# Designing a nanobody against methylmalonyl-CoA mutase

The target is methylmalonyl-CoA mutase from Bacteria, possibly one domain of it.

Target sequence: MEKTRVFIGLLGTDQHELGAVAVSRILRDAGFEVVYGGRFNIPEGIVKTAVEEDVDVIGLSCHSWEYLHYAPRLLELLKERNLKIPVMVGGSVITPGDTRDLRSMGVAAAFGPSATPEEIVGAIHRIAKKARSHKD

Starting nanobody, numbered straight along the chain: QVQLQESGGGSVQAGGSLRLSCVASGSTSSILTTDWYRQAPGKQRELVAGITSLGTTYYGDFVKGRFTISRDNAKNTVYLQMDSLKPEDTAVYYCAARVPVDSRYPSRYWGHGTQVTVSS

Everything that follows, structures and outcomes alike, was computed with a structural model; it is plausible, but no experiment has tested it.

## Where CDR3 and CDR1 meet the target

The first round carried two edits, T57K/R104Q. Thr57 sat in CDR2 and only grazed the target's Glu76. Arg104 sat in CDR3, where it packed against the target's His16 and hydrogen-bonded to it, while its backbone paired with the backbone of the target's Trp65.

The pair ranked better than the start, so both edits were carried forward. Lys57 still made only a light contact with Glu76. Gln104 gave up the contacts with His16 but kept the backbone pairing with Trp65. One possible reason is that the backbone bond mattered more here than the long charged side chain. Because the edits arrived together, though, neither can be given the credit.

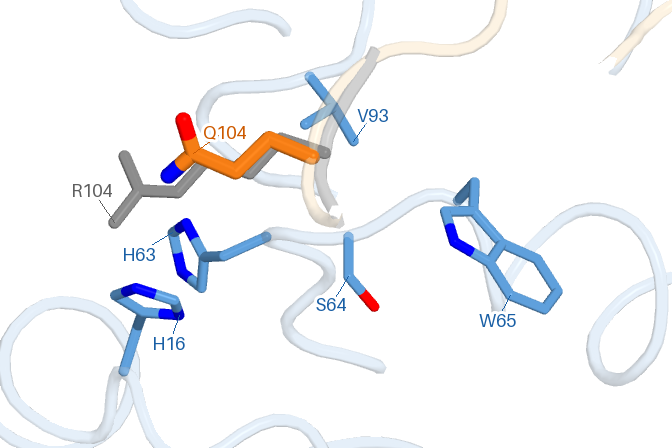
R104Q in CDR3, with the old side chain in gray, the new one in orange and the target's His16, His63, Ser64, Trp65 and Val93 in blue. Dashes in these pictures mark polar contacts in a single prediction; the description keeps to bonds found in a majority of the models.

The next round tried L32F/Y59T. Leu32, in CDR1, packed on the target's Trp65 and His69, and its backbone hydrogen-bonded to His69. Tyr59, at the end of CDR2, lightly touched the target's Ser104 and Met105.

This version ranked far worse, and the best design so far stayed in place. Phe32 now packed on Leu68 and His69, without the earlier packing on Trp65 or the backbone bond to His69. Thr59 kept the same light touch as the tyrosine. Farther away, the binder's Thr56 lost its hydrogen bond to and packing on Glu76, and Asp61 lost a backbone hydrogen bond to Ser104. The bulk of phenylalanine may have disturbed the fit, but the edit at 59 came along with it, so the blame cannot be divided.

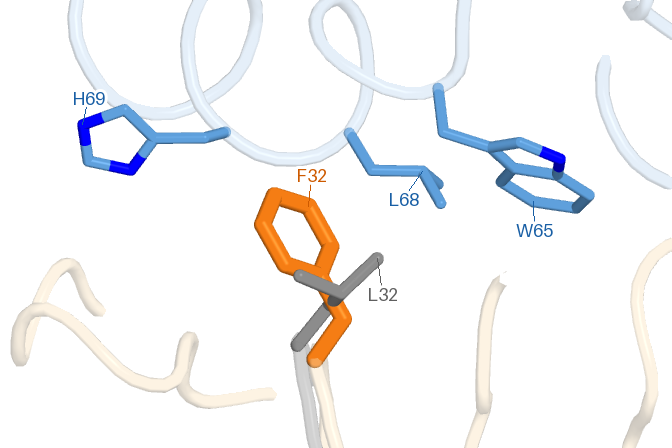
L32F in CDR1, shown with the target's Trp65, Leu68 and His69.

Position 32 came up again, this time alone, as L32V. The starting point was the same leucine, packed on Trp65 and His69 and bonded through its backbone to His69.

L32V ranked better and became the best design so far. Val32 packed on Trp65, Leu68 and His69, all three. There was a price: the backbone bond to His69 disappeared, and in CDR2 Thr52 lost its packing on His69 and Ser53 its hydrogen bond to that residue. The likely reason for the net gain is that a smaller hydrophobic side chain suited this patch.

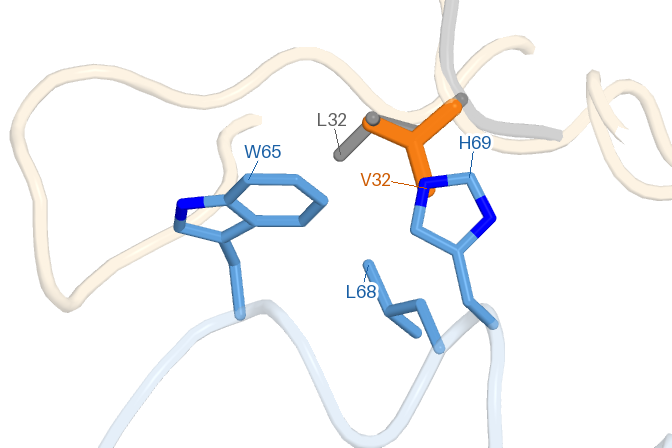
L32V in CDR1, shown with the target's Trp65, Leu68 and His69.

## Along CDR3

Next came R98N, near the start of CDR3. Two residues share a number here, so keep them apart: the binder's Arg98 formed a salt bridge with the target's Asp98, and it also packed on the target's Leu68.

The edit ranked far worse and was dropped. The model could no longer place the binder on this site with any confidence, so there are no new contacts to describe. The natural inference is about charge: asparagine is neutral, and it cannot form a salt bridge with an aspartate.

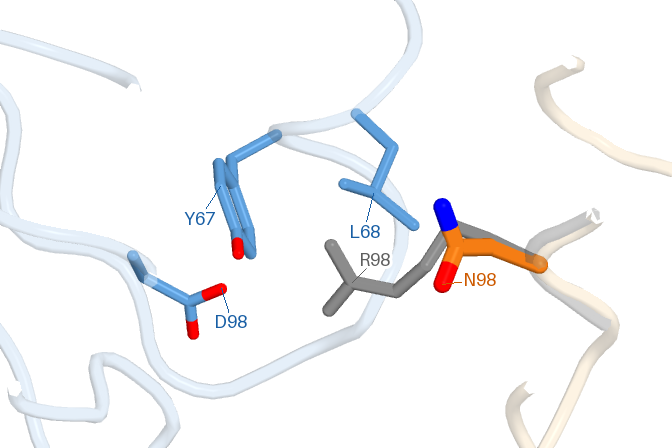
R98N laid onto the earlier design's pose, with the target's Tyr67, Leu68 and Asp98.

Farther along the same loop, the edit was Y105R. Tyr105 packed on the target's Val93, which lies in a loop.

The result ranked about the same, and the best design so far was kept. Arg105 held no lasting contact with the target. Around it, Ser103 gained a backbone-to-backbone hydrogen bond with Trp65, while Pro106 lost its packing on Trp65. These changes may roughly have offset one another, which would make the tyrosine's contact with Val93 useful but replaceable.

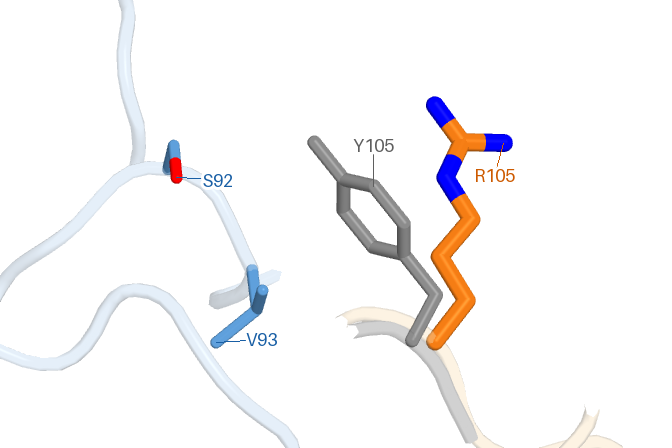
Y105R in CDR3, shown with the target's Ser92 and Val93.

## CDR2 against Pro72, Glu76 and Met105

The following round moved to CDR2 with Y58M. Tyr58 packed on two of the target's helix residues, Pro72 and Met105.

Y58M ranked far worse, and the tyrosine stayed. No dependable placement of the binder came out of the prediction, so the methionine's contacts cannot be read. Methionine is hydrophobic too, so greasiness alone was apparently not enough; the aromatic ring of tyrosine was probably part of what this spot needed.

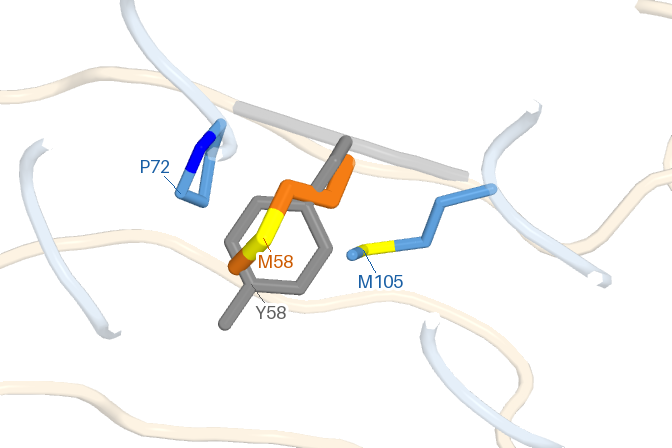
Y58M in CDR2, shown with the target's Pro72 and Met105.

Two positions earlier, the edit was T56R. Thr56 packed on Pro72 and on Glu76, which is negatively charged.

This one also ranked far worse, and the best design so far did not change. Again the model settled on no trustworthy pose. On charge alone, an arginine near a glutamate sounds attractive, so the more likely problem is size: a long side chain had replaced a small one where the binder packed closely.

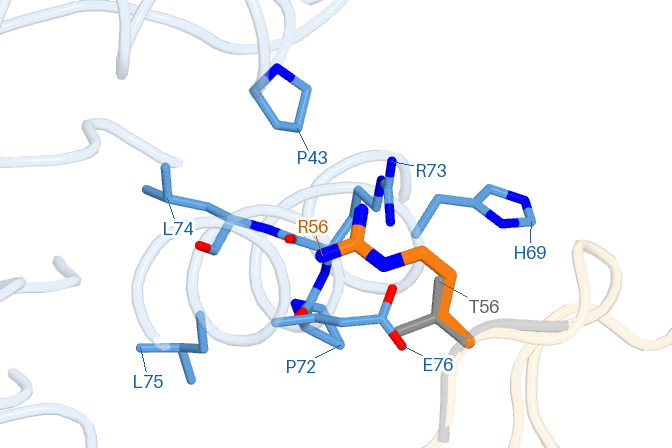
T56R laid onto the earlier design's pose, with the target's Pro43, His69, Pro72, Arg73, Leu74, Leu75 and Glu76.

## CDR3 at positions 104 and 108

Back in CDR3, Q104Y revisited a position edited in the opening round. In the best design so far, Gln104 packed on the target's His16, and its backbone paired with that of Trp65.

The change made next to no difference to the ranking, and glutamine was retained. Tyr104 packed on His16 as well and kept the backbone pairing with Trp65. With the same contacts in place, a near tie is easy to accept: this position seems able to take either a polar chain or an aromatic one.

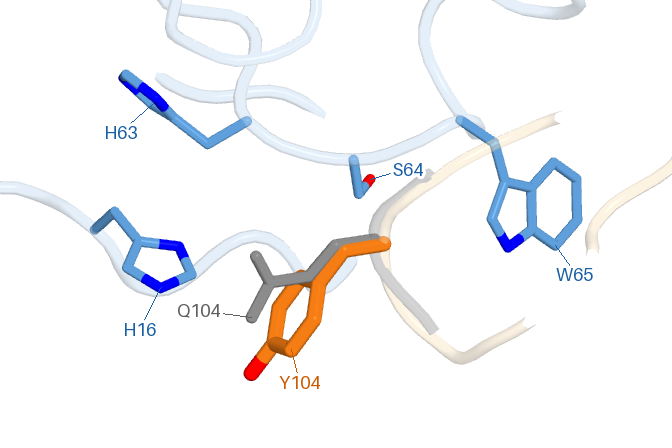
Q104Y in CDR3, shown with the target's His16, His63, Ser64 and Trp65.

Then came R108G, near the end of CDR3. Arg108 formed a second salt bridge with the target's Asp98, alongside the one from the binder's Arg98.

The outcome was far worse, and the arginine stayed. The binder's position on the target became too uncertain to interpret. Glycine has no side chain with which to answer the aspartate's charge, and that loss is the simplest explanation. Arg98 was still present in this variant, so one arginine facing Asp98 was apparently not enough.

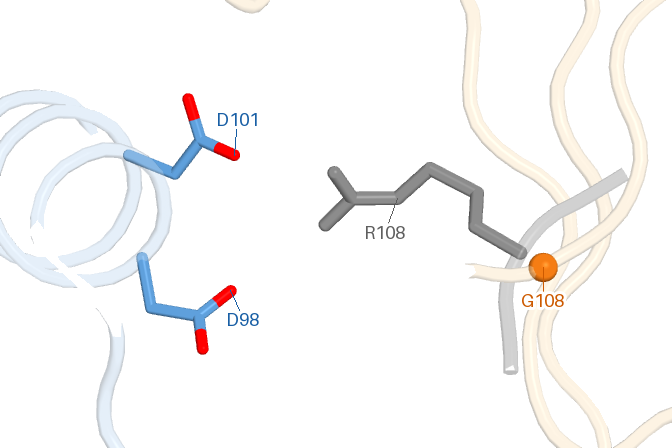
R108G laid onto the earlier design's pose, with the target's Asp98 and Asp101.

## CDR2 and its neighbours

Position 56 returned with T56G. As before, the threonine packed on Pro72 and Glu76.

T56G ranked far worse, and Thr56 was kept. Gly56 had no steady contact with the target. The neighbours shifted too: Thr52 exchanged its packing on Pro72 for packing on His69, and Val32 lost its contacts with Leu68 and His69. Glycine offers no side chain for packing, which probably accounts for at least part of the drop. Taken with T56R, this suggests a position that needs a side chain, but a modest one.

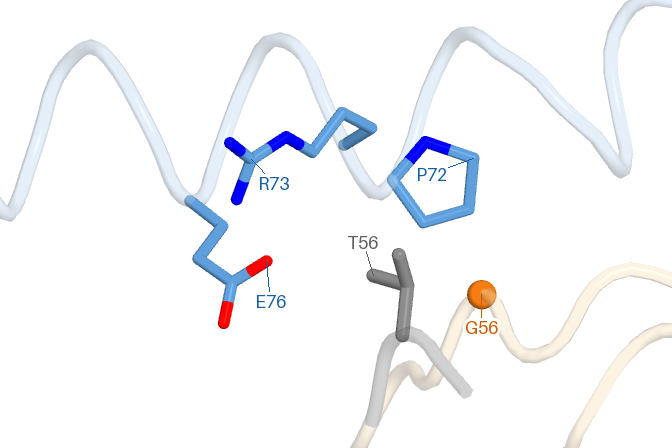
T56G in CDR2, shown with the target's Pro72, Arg73 and Glu76.

The edit after that was L54F, also in CDR2. Leu54 packed on the target's His69.

It ranked about the same, so the leucine was carried on. Phe54 packed on His69 just as its predecessor had. Both side chains are hydrophobic, and either one seems to serve against this histidine.

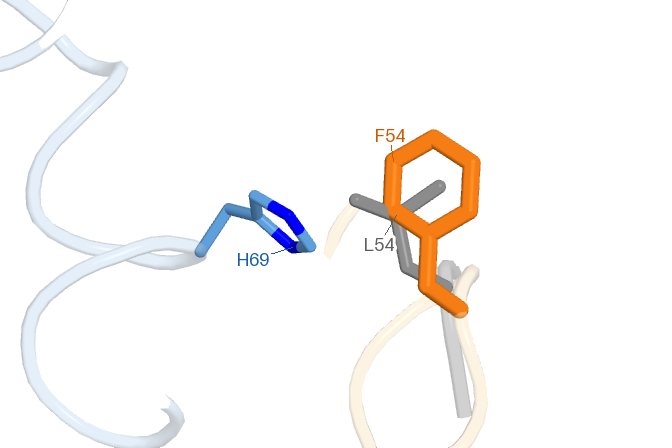
L54F in CDR2, shown with the target's His69.

Two edits came next, V32L/L54Y. Val32 packed on Trp65, Leu68 and His69, and Leu54 on His69. The first edit restored the starting design's residue at 32.

The pair ranked far worse and went no further. Yet Leu32 packed on the same three target residues as the valine, and Tyr54 still packed on His69. The contacts do not explain a drop of this size, and nothing here separates one edit from the other. All that can be added is that leucine had already ranked behind valine at 32 when that change was made alone.

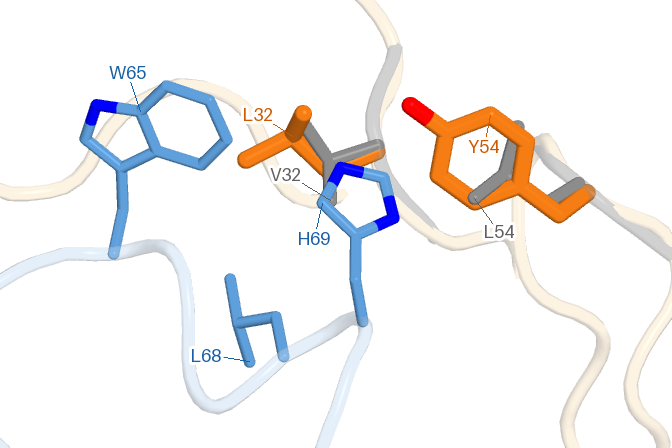
V32L/L54Y, shown with the target's Trp65, Leu68 and His69.

Position 54 featured again in L54H/P100M. Leu54 packed on His69; Pro100, in CDR3, packed on Trp65.

The double edit ranked worse, and the best design so far held its place. His54 and Met100 both packed on the same target residues as before. What vanished was the backbone pairing between Gln104 and Trp65, and that loss may have contributed. Which edit caused it, if either did so alone, remains open.

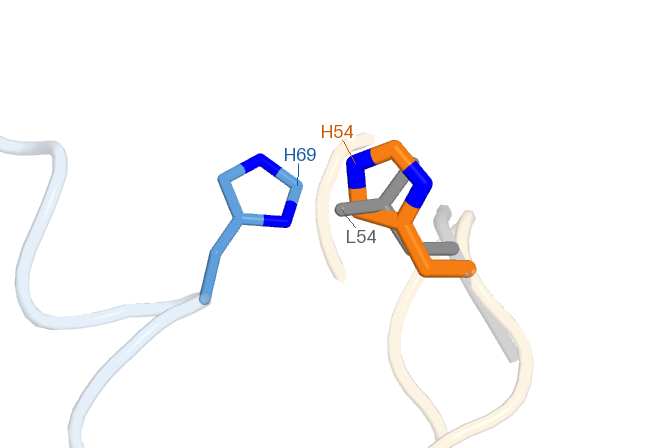
L54H in CDR2, shown with the target's His69.

The next round held a very small change, T52S. Thr52, in CDR2, packed on Pro72.

Small as it was, the edit ranked far worse, and threonine stayed. Ser52 made only slight contact with His69. Elsewhere, Asp61 lost its backbone hydrogen bond to Ser104, and Tyr105 its packing on Val93. Serine lacks threonine's methyl group, so weaker hydrophobic packing on Pro72 is a reasonable guess at the cause.

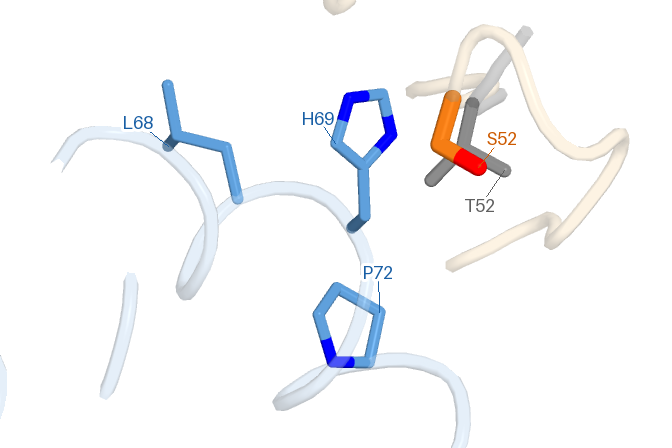
T52S in CDR2, shown with the target's Leu68, His69 and Pro72.

## CDR3 beside Trp65

The round that followed tested P106S. Pro106, late in CDR3, packed on the target's Trp65 and Leu68.

P106S ranked better and became the best design so far. Ser106 itself only brushed Trp65 and Leu68, so the direct packing had shrunk. Meanwhile the backbone of Asp102 gained a hydrogen bond to Trp65. That new bond may have more than made up for the lost packing, though the contacts cannot prove it.

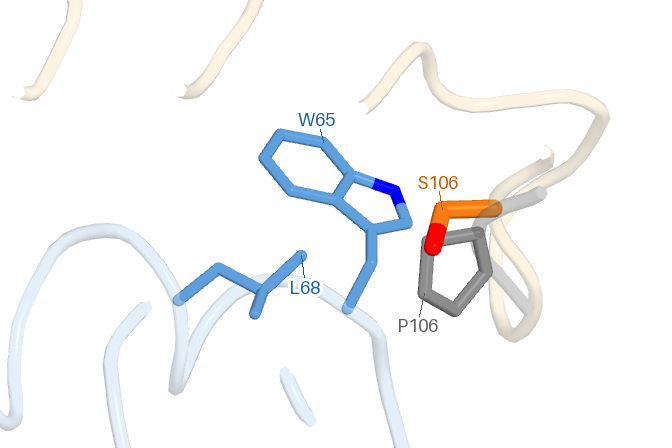
P106S in CDR3, shown with the target's Trp65 and Leu68.

## The complex at the end

That was the final round, and its design was the best overall. It carried L32V/T57K/R104Q/P106S and ranked far better than the start, with a confidently predicted interface.

Final sequence: QVQLQESGGGSVQAGGSLRLSCVASGSTSSIVTTDWYRQAPGKQRELVAGITSLGTKYYGDFVKGRFTISRDNAKNTVYLQMDSLKPEDTAVYYCAARVPVDSQYSSRYWGHGTQVTVSS

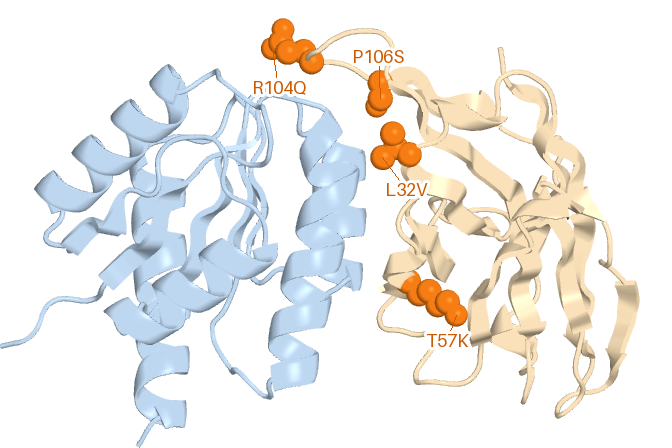
The whole final complex, with the target in pale blue, the binder in pale orange and the side chains that differ from the start as orange spheres.

## What this target wants from a binder

The predictions favor positive charge facing the target's Asp98. Arginine at both 98 and 108 supplied it, and losing either one ranked far worse. Neutral replacements there are best avoided.

Around Pro72, they favor close packing from CDR2: threonine at 52 and 56, and tyrosine at 58. Serine at 52, glycine or arginine at 56, and methionine at 58 all ranked far worse. Even modest changes here deserve caution.

Against Trp65, Leu68 and His69, the predictions favor a compact hydrophobic residue at 32, with valine ahead of leucine. Phenylalanine there did badly, but only in company with Y59T. At 54, leucine and phenylalanine were equivalent against His69. Tyrosine and histidine appeared only in losing pairs, so the case against them is unsettled.

The rest of CDR3 looks more forgiving. Position 104 accepted glutamine or tyrosine, and 105 accepted tyrosine or arginine. At 106, serine was favored over proline, even with less packing of its own. Hydrogen bonds from the CDR3 backbone to Trp65 recur in the final design and seem worth protecting.

Finally, the binder's Tyr37, Leu47 and Asp61 touch Asp101, Met105 and Ser104 in the final model. No edit tested them, so their importance is still an open question.